Design review of an antibody Fv against a Thermus DUF402 domain-containing protein

The binder covers a broad surface of the DUF402 domain-containing protein from Thermus, made up of an exposed strand near the end of the sequence, the helix leading into it, and neighboring strands and loops rich in tyrosine and glycine. The binder is an antibody Fv of 233 residues. Its heavy chain (HC) lies along the exposed strand, while its light chain (LC) covers the helix and the tyrosines beside it.

Target sequence, which may be one domain of the full protein: MSSAWAFSWEGFLPLVERGQYVMVVAPVFRERPLMEAIWRRLRDGKGGVYLVGSREAPNDGASYFLVFSYWGAGLYLVDPWPLKPEGSFVLVDGRRGVLGPQVAGLSDPDGKTRELSEEEAKVWWEYGRKLIAAGSEYRYDLKAQALLHVMRRLGLIRR

Starting design: VH: EVKLVESGGGLVQPGGSLKLSCATSGFTFSDNNMYWVRQNSEKRLEWVAFINANGVRTFYADIVKGRFTISRDNAKNTLYLQMSRLKSEDTAMYYCTRRRSISSDESITRESRIDWGQGTLVTVSA VL: DIQMTQTTSSLSASLGDRVTISCRASQDIRGFLNWYQQKPDGTVKLLIFYTDNLESGVPSRFSGSGSGTDYSLTISNLEQEDIATYFCQQDNFNRSTFGGGTKLEIL

The predicted pose of the binder on its target:
């Protein structure tokens, strides 16, 4: 069944770890390979990470959003959320990117997740920059800290 | 009204230490990421340090790493910068700044994103 | 490290004029550039964030533009209160660098 094949991150994740700027725009943050690459980048102190999410992302137990608030990423909330799951994207340096529901870690039964051309990546980069400007920066608060602590103790997320 | 008031600057010899404070009012201090930025006699601005709202994550400019420590006391609404092994190049006006953020439960609203204090002067001279 | 350059250190203009202040980055900063105003009394305020977005309470006579390595702040219809030094900043959220500043004087 060809519908079981997921987008392969193999060639893209090194860009996420080594690039100057990484932007993720998604309603939730559940795509483990992508999120772990971003986490390694932040843990190593590299910075330059911008995550734009829906108001559900901080309250979504499967999302890595709260983890990144701990590690100092630029986190932004946008409400109402303006994109369908298919409009989720990750971009590196405004030149490389991936678009589709798998970026958010959501179902992609039609296999719509794909790598962007450089011209497409530039267009989506400008859109994401405008979303960041229109959004509100999320703070790591006591509620987020308590939830993250519980999730770690139950083994629902890594550190 | 948002207020950020730095203190603790002064004259110190090379190799000495100094602790700066930034007293805040007019906003919920524990909701805000905080920064130290300095301006030298040539008017150049340099970012010095960052601390997130609950104080768990800190980052430093390479030129001060290992010598300066940023900290905060959310119960006292105060930001600190502990400076050690001071050099003449550290002579500057030191500003604290805030970057406004929201919790997961707050309404998304349009507000001022960044505010600066008035600064406190540190002079490192033999 | 990213270097931010404002080659014009001082500018003179008349009330009502339109002026443009330039800022260049040593490498592409992808539009993550802010502009600050420092009044003669030392007060610093954010004017423009992420290239072209006006901060709350900033008059519409201020605008920003640019891409890649080259960015500009434009002030139209200069007023007396616009006497200040203007700084650009590359914003990487938890790390940043500033330009050297451009002092604006009104004749």
């Amino acid at each position: 069944m060809s519908s079981a094949w997921a987008f392969s991150w193999e060639g893209f994740l090194p860009l996420v770890e080594r690039g100057q700027y990484v932007m993720v725009v998604a309603p939730v943050f559940r795509e483990r390979p992508l999120m772990e690459a971003i986490w390694r980048r932040l843990r190593d102190g590299k910075g330059g990470v911008y995550l734009v999410g829906s108001r559900e992302a901080p309250n979504d137990g499967a999302s890595y959003f709260l983890v990144f608030s701990y590690w100092g990423a630029g986190l932004y909330l946008v409400d109402p959320w303006p994109l369908k799951p298919e409009g989720s994207f990750v971009l590196v340096d405004g030149r490389r990117g991936v678009l589709g529901p798998q970026v958010a870690g959501l179902s992609d039964p039609d296999g719509k997740t794909r790598e962007l051309s450089e011209e497409e990546a530039k267009v989506w980069w400008e859109y994401g920059r405008k979303l960041i400007a229109a959004g509100s920066e999320y703070r790591y608060d006591l509620k987020a800290q308590a939830l993250l602590h519980v999730m770690r103790r139950l083994g629902l997320i890594r550190r | 009204e948002v207020k950020l008031v730095e203190s603790g600057g002064g004259l110190v010899q090379p190799g000495g230490s100094l602790k700066l404070s930034c007293a805040t009012s007019g906003f919920t201090f524990s909701d805000n990421n905080m920064y130290w930025v300095r301006q030298n006699s040539e008017k150049r601005l340099e970012w010095v340090a960052f601390i997130n709202a609950n104080g768990v994550r800190t980052f430093y400019a390479d030129i001060v790493k290992g010598r300066f420590t940023i900290s905060r006391d959310n119960a006292k609404n105060t930001l600190y910068l502990q400076m050690s092994r001071l050099k003449s190049e550290d002579t500057a006006m030191y500003y604290c700044t805030r970057r406004r953020s929201i919790s997961s439960d707050e309404s998304i609203t349009r507000e001022s994103r960044i505010d600066w204090g008035q600064g406190t002067l540190v002079t490192v001279s033999a | 490290d990213i270097q931010m350059t404002q080659t014009t250190s001082s500018l003179s203009a008349s009330l009502g004029d339109r002026v443009t202040i330039s800022c260049r980055a040593s490498q592409d900063i992808r539009g993550f550039l802010n502009w600050y105003q420092q009044k003669p009394d030392g007060t610093v305020k954010l004017l423009i964030f992420y290239t072209d977005n006006l901060e709350s309470g900033v008059p519409s006579r201020f605008s920003g533009s640019g891409s890649g390595t080259d960015y500009s702040l434009t002030i139209s219809n200069l007023e007396q209160e616009d006497i200040a030094t203007y700084f650009c900043q590359q914003d990487n959220f938890n790390r940043s660098t500033f330009g050297g500043g451009t002092k604006l004087e009104i004749l």

Nothing here comes from a binding experiment: both the structures and the effects of the edits are computed predictions. Numbering is sequential along each chain and follows no antibody scheme. Binder residues always carry HC or LC, and residues without a prefix belong to the target.

In the starting design, HC I102 of CDR-H3 pairs its backbone with that of target E137 and R139. Charged side chains surround this pairing, with HC D31 and HC E106 forming salt bridges to R139 and HC R99 to E137. CDR-H2 rests against Y70, W71 and Y140. In the light chain, LC F32 lies against target Y21, Y50, W125 and I132, LC F93 covers G72 to G74, and CDR-L2 meets the helix from R129 to A133.

1. HC S30→N, in CDR-H1, gives a poorer predicted binder than the starting design. The serine only grazes target R139, and the mutant cannot be placed reliably on the target. So slight a contact does not explain the loss, and the serine stays.

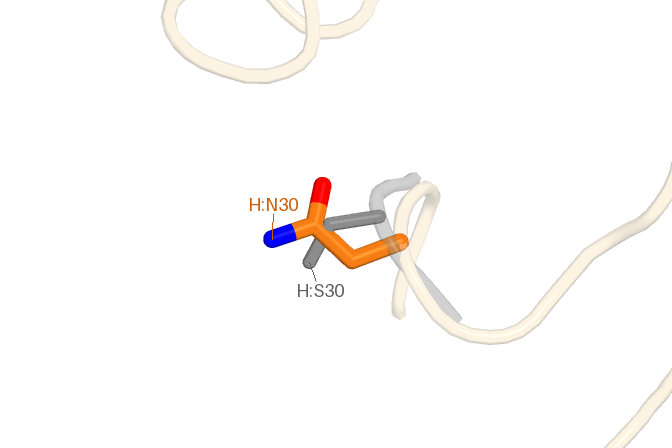
Close-up of HC S30→N laid onto the earlier pose, with the old side chain gray and the new one orange; target residues, blue in other close-ups, are too distant to appear. These views use one predicted model apiece and draw its polar contacts as dashes; the discussion ignores those that don't recur across predictions.

2. LC R30→A with LC N53→F is computed to be favorable. In CDR-L1, the arginine lies against target Y21, D93, R95 and W125 and hydrogen-bonds to the D93 backbone, but it also brings its positive charge close to target R95. Alanine removes that charge while keeping the packing and backbone hydrogen bond with W125. In CDR-L2, the asparagine touches A133, whereas phenylalanine spreads over K130 as well. Less repulsion and better coverage of the helix are both plausible reasons, and the pairing leaves their shares unknown. The gain comes even though HC R99 loses its salt bridge to E137. Both edits are carried forward in the best design so far.

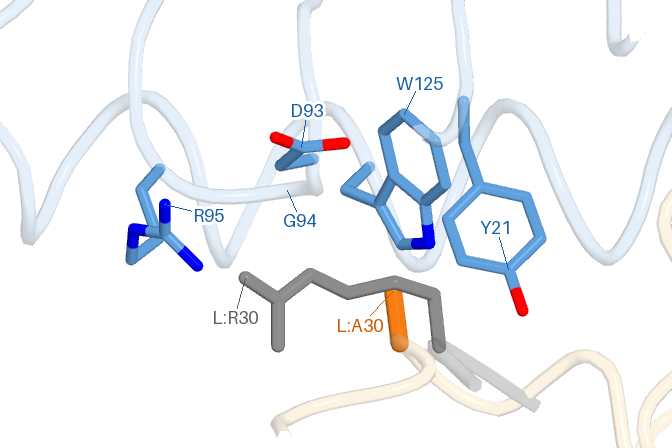
LC R30→A beside target Y21, D93, R95 and W125.

3. The mutant with HC F59→L and HC R99→F is a much poorer predicted binder than the best design so far. Beforehand, HC F59 in CDR-H2 rests on the target loop at G45 and G47, and HC R99 in CDR-H3 lies against E137. The mutant has no dependable modelled position, so any explanation rests on those old contacts. A flat ring may suit the glycine backbone better than leucine does, and an acidic neighbor may favor arginine over phenylalanine. Neither edit is kept.

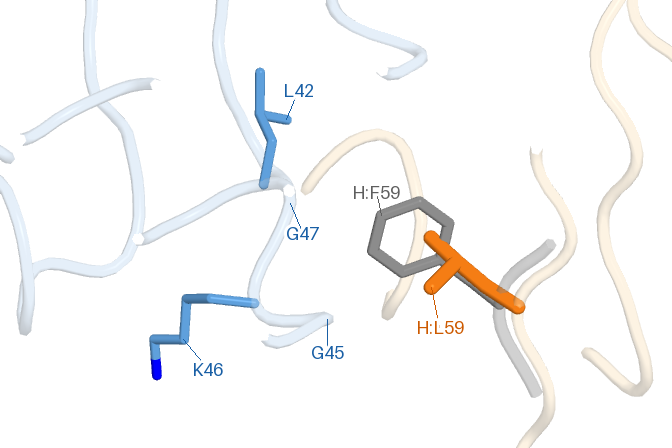
HC F59→L superimposed on the earlier pose, with target L42, G45, K46 and G47.

4. HC R100→A and HC R110→E, both in CDR-H3, are together predicted to be very harmful. HC R100 has only a glancing contact with target E137, while HC R110 sits against A134. Where the mutant would sit is uncertain. Removing both arginines and adding a glutamate makes the loop considerably more negative, which could alter its shape or hinder its approach to E137. Both edits are dropped.

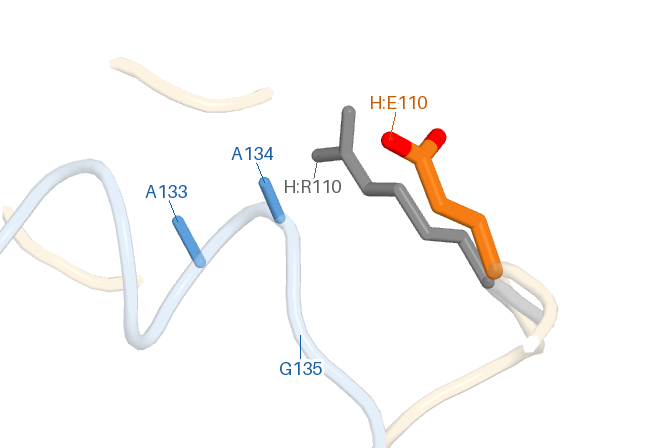
HC R110→E near target A133, A134 and G135.

5. Combining HC S101→V with HC R110→N is computed to be strongly unfavorable. Valine lies against target E137 and R139 as the serine does, but the asparagine does not maintain the arginine's contact with A134. Nearby, HC I102 loses its backbone pairing with R139, HC S104 its hydrogen bond to D141, and HC R99 its contact with E137. This suggests that CDR-H3 no longer sits properly along the strand, whether because of the branched valine, the missing arginine or both. The best design so far is unchanged.

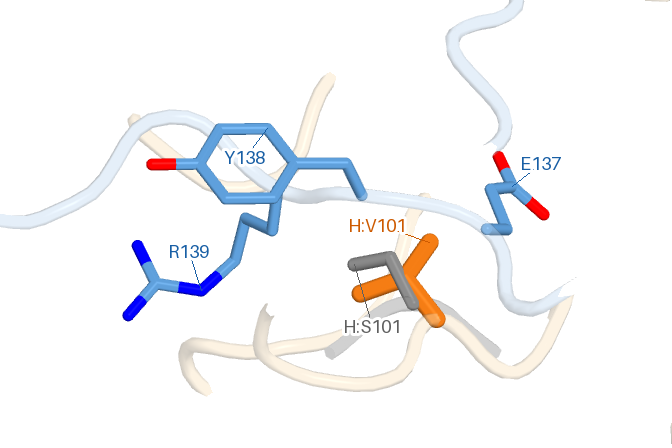
HC S101→V alongside target E137, Y138 and R139.

6. HC F50→Y, in CDR-H2, makes a far poorer predicted binder. Neither ring has a lasting contact with the target, so the effect appears to be indirect. HC N52 loses its hydrogen bond to the Y70 backbone, HC R57 shifts its bond from the backbone of L42 to that of Y70, and HC F59 leaves G45, while HC A53 gains contact with R139. The added hydroxyl may rearrange CDR-H2, though the contacts hardly account for so large a loss. The phenylalanine is retained.

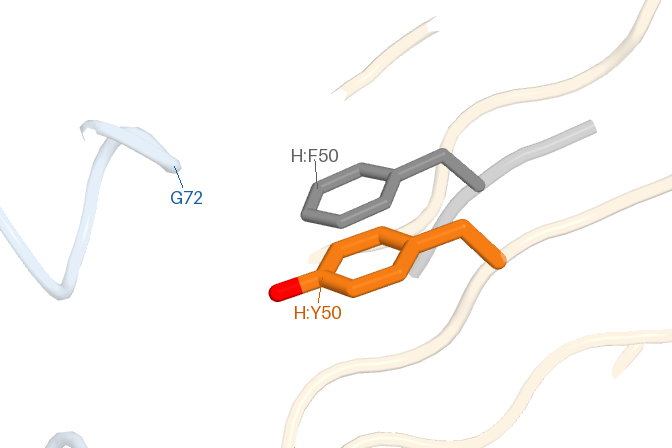
HC F50→Y with target G72.

7. HC R57→H together with HC R113→W is predicted to be severely harmful. In the best design so far, HC R57 in CDR-H2 hydrogen-bonds to the backbone of target L42 and leans on W71, while HC R113 in CDR-H3 touches A133 and bonds to its backbone. No trustworthy arrangement of the complex emerges for the mutant. Arginine's length and flexibility let it reach backbone carbonyls that histidine or a bulky tryptophan may miss, but either edit could be responsible. Both arginines stay.

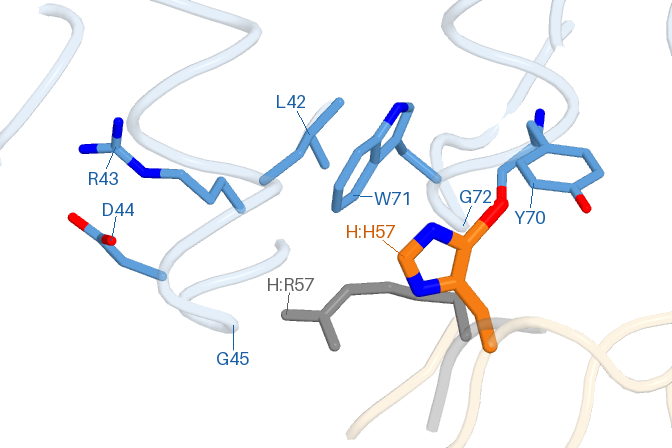
HC R57→H among target L42 to G45 and Y70 to G72.

8. The pair HC R100→M and LC R95→S is computed to be highly unfavorable. Methionine brushes target E137 just as the arginine does. In CDR-L3, LC R95 skims G45 and K46, and serine makes no persistent contact there. Elsewhere, HC S101 comes away from R139, and HC N52 and HC S104 lose hydrogen bonds to Y70 and D141 respectively, although HC R110 gains bonds to the backbone of A134 and G135. Since the replaced arginines contact so little, one or both may matter through charge or by supporting the binder's own loops. The mutant is set aside.

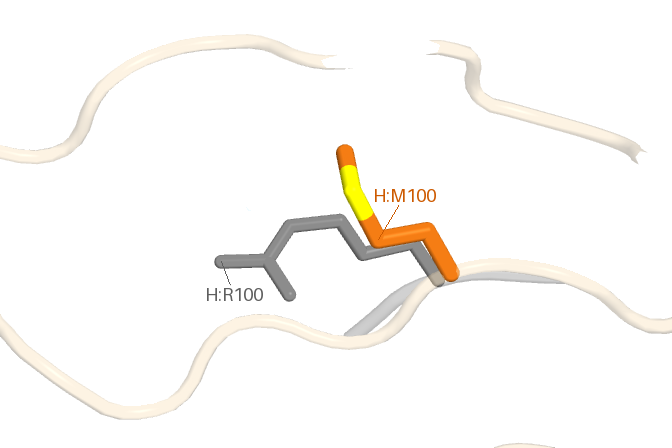
HC R100→M, with no target residue near enough to be drawn.

9. With HC N52→Y, the design is a poorer predicted binder. This CDR-H2 asparagine hydrogen-bonds to the backbone of target Y70, whereas tyrosine bonds to the S69 backbone and lies against Y140. Its neighbors adjust: HC V56 reaches Y140, HC R57 trades L42 for Y70, and HC F59 loses G45. In CDR-H3, HC S103 loses R139. The large ring seems to make its new contacts at the expense of the surrounding fit, and it is not adopted.

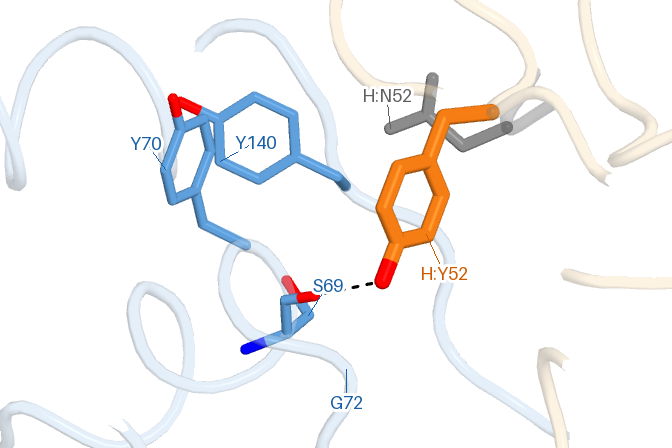
HC N52→Y with target S69, Y70, G72 and Y140, the earlier binder laid onto the new pose.

10. HC N54→W, also in CDR-H2, is predicted to be helpful. Asparagine touches only target Y140, while tryptophan keeps that contact and extends to Y70, Q145 and L148. The tyrosines and leucine offer a largely nonpolar surface, which a broad indole ring probably covers better than a small amide can. With no other edit present, the gain belongs to this substitution, and the mutant becomes the best design so far.

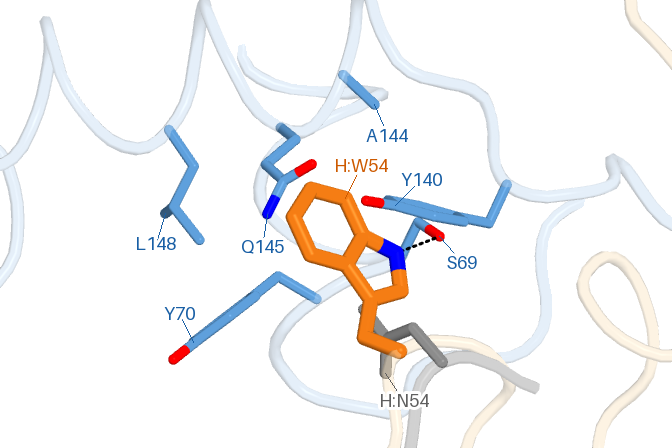
HC N54→W with target S69, Y70, Y140, Q145 and L148.

11. HC S103→P plus LC F93→S yields a much poorer predicted binder. HC S103 in CDR-H3 rests on target R139. LC F93 in CDR-L3 fits against target Y50, A73, G74 and E137, and its backbone hydrogen-bonds to that tyrosine. The mutant's placement is too uncertain for new contacts to be read. Serine would leave much of the ring's space empty, and proline could constrain CDR-H3 right beside its strand pairing, so either might do the damage. Neither is carried forward.

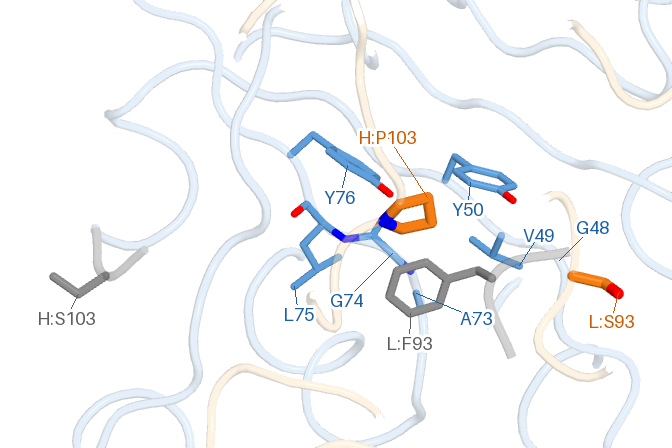
The LC F93→S and HC S103→P mutant overlaid on the earlier pose, with target G48 to Y50 and A73 to Y76.

12. HC D31→Q, in CDR-H1, is computed to be favorable. Aspartate forms a salt bridge with target R139. Glutamine gives up the charge but still lies against R139 and hydrogen-bonds to it, and it also reaches Y140, touching it and bonding to its backbone. In CDR-H3, HC S101 gains a backbone hydrogen bond to R139, HC S103 moves from R139 to D141, and HC S104 adds a backbone bond to D141. The longer side chain's reach along the strand appears to outweigh the salt bridge and the contacts lost elsewhere, such as that of HC W54 with Q145. The edit joins the best design so far.

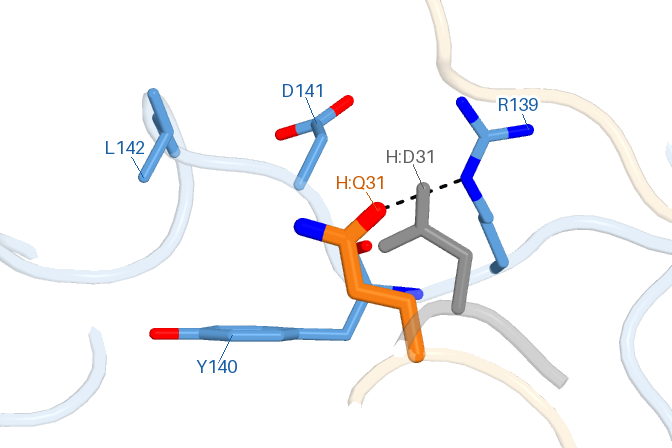
HC D31→Q next to target R139, Y140, D141 and L142.

13. HC D105→Y, in CDR-H3, is predicted to be harmless but brings no clear gain. The aspartate forms a salt bridge with target K143, while tyrosine only brushes R55, D141 and K143. HC S101 also loses its backbone bond to R139, and HC I108 draws away from D79 and S136. The salt bridge may be worth little, as is common at a protein surface, but the contacts do not show why the other losses are tolerated. The aspartate remains.

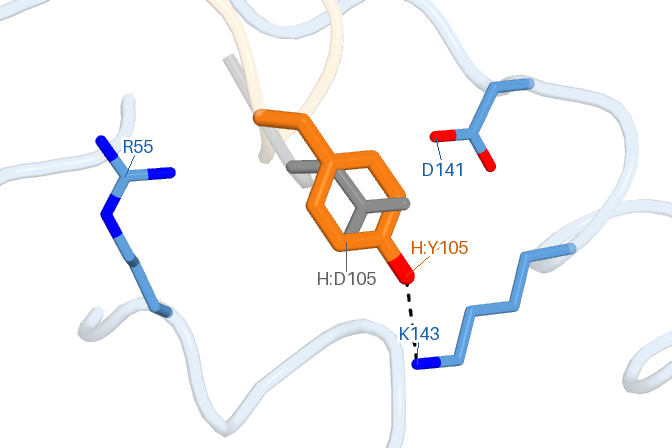
HC D105→Y with target R55, D141 and K143.

14. HC N52→S is computed to be roughly neutral. The asparagine now hydrogen-bonds to the backbone of target S69 and Y70, and the shorter serine scarcely reaches Y70 and G72. HC W54 loses its contacts with S69 and L148, and HC D105 its salt bridge, while HC R99 regains E137. Taken with the tyrosine in mutant 9, this suggests that modest size matters more here than particular hydrogen bonds. The best design so far keeps its asparagine.

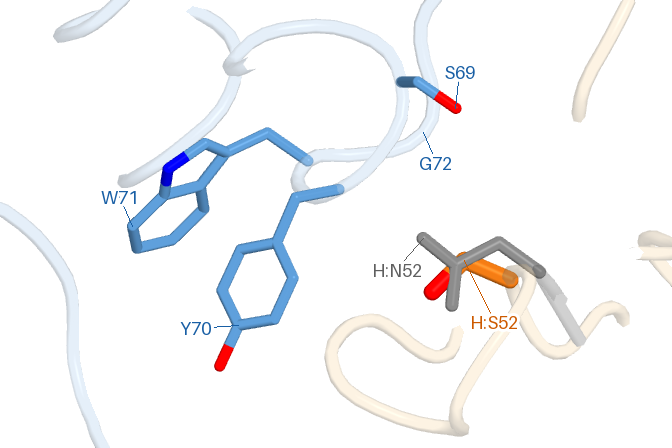
HC N52→S beside target S69, Y70, W71 and G72.

15. The mutant carrying LC G31→R and LC Y50→Q is a better predicted binder. In CDR-L1, glycine hardly meets target R129, whereas arginine lies along E126 and R129 and forms a salt bridge with E126, despite the nearby positive charge of R129. In CDR-L2, glutamine preserves the backbone hydrogen bond to R129 but gives up the tyrosine's bond to Y76 and its packing against R129, I132 and A133. The new salt bridge is a plausible source of the gain, although neither edit is tested alone. Both are kept.

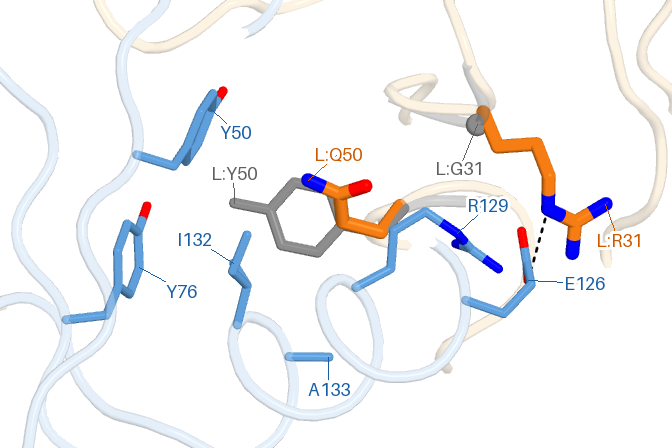
LC Y50→Q and LC G31→R with target Y50, Y76, E126, R129, I132 and A133.

Mutant 15 is the best design overall and a far better predicted binder than the start, with a confidently modelled interface. It carries HC D31→Q, HC N54→W, LC R30→A, LC G31→R, LC Y50→Q and LC N53→F.

Final design: VH: EVKLVESGGGLVQPGGSLKLSCATSGFTFSQNNMYWVRQNSEKRLEWVAFINAWGVRTFYADIVKGRFTISRDNAKNTLYLQMSRLKSEDTAMYYCTRRRSISSDESITRESRIDWGQGTLVTVSA VL: DIQMTQTTSSLSASLGDRVTISCRASQDIARFLNWYQQKPDGTVKLLIFQTDFLESGVPSRFSGSGSGTDYSLTISNLEQEDIATYFCQQDNFNRSTFGGGTKLEIL

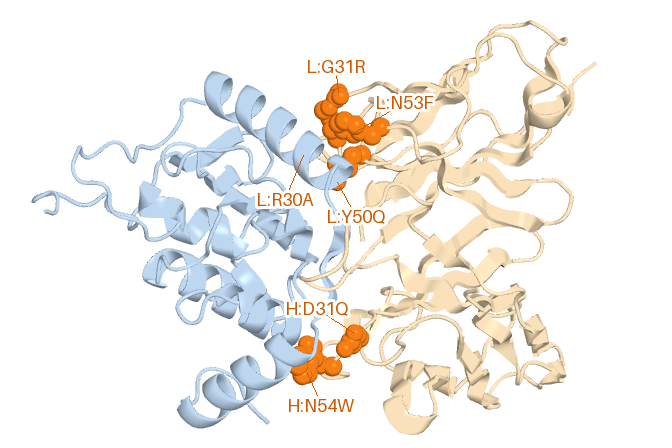
The whole final complex, with the target pale blue, the binder pale orange and the side chains that differ from the start shown as orange spheres.

Against this target, the predictions favor a binder that follows the strand from S136 to D141 closely. In the final complex, HC I102 supplies the backbone pairing, small serines at HC 101, HC 103 and HC 104 fit around it, HC E106 pairs with R139, and HC I108 provides nonpolar contact with L77 to D79. The clearest preferences, each shown by a single edit, lie around target Y140: a long, neutral hydrogen-bonding glutamine at HC 31, and a broad aromatic tryptophan at HC 54 that also covers Y70 and L148. HC 52 suits a small polar residue, either asparagine or serine, and the salt bridge from HC 105 appears dispensable.

In the light chain, the modelled interface rests on aromatic rings at LC 32 and LC 93 against the target's tyrosine-rich patch. Along the helix, the predictions favor alanine at LC 30 together with phenylalanine at LC 53, and arginine at LC 31, facing E126, together with glutamine at LC 50. These preferences are supported only as pairs.

The predictions argue against tyrosine at HC 50 or HC 52 and asparagine at HC 30, and possibly against a positive charge beside target R95. They also counsel caution in replacing the rings of HC F59 and LC F93, putting valine at HC 101 or proline at HC 103, or removing the arginines at HC 57, HC 99, HC 100, HC 110, HC 113 and LC 95. Each of those edits belongs to a pair computed to be strongly unfavorable, so their individual costs are unknown. A residue with little target contact is not necessarily free to change, and the predictions favor preserving the fit of the heavy-chain loops while extending side chains onto the target surface next to them.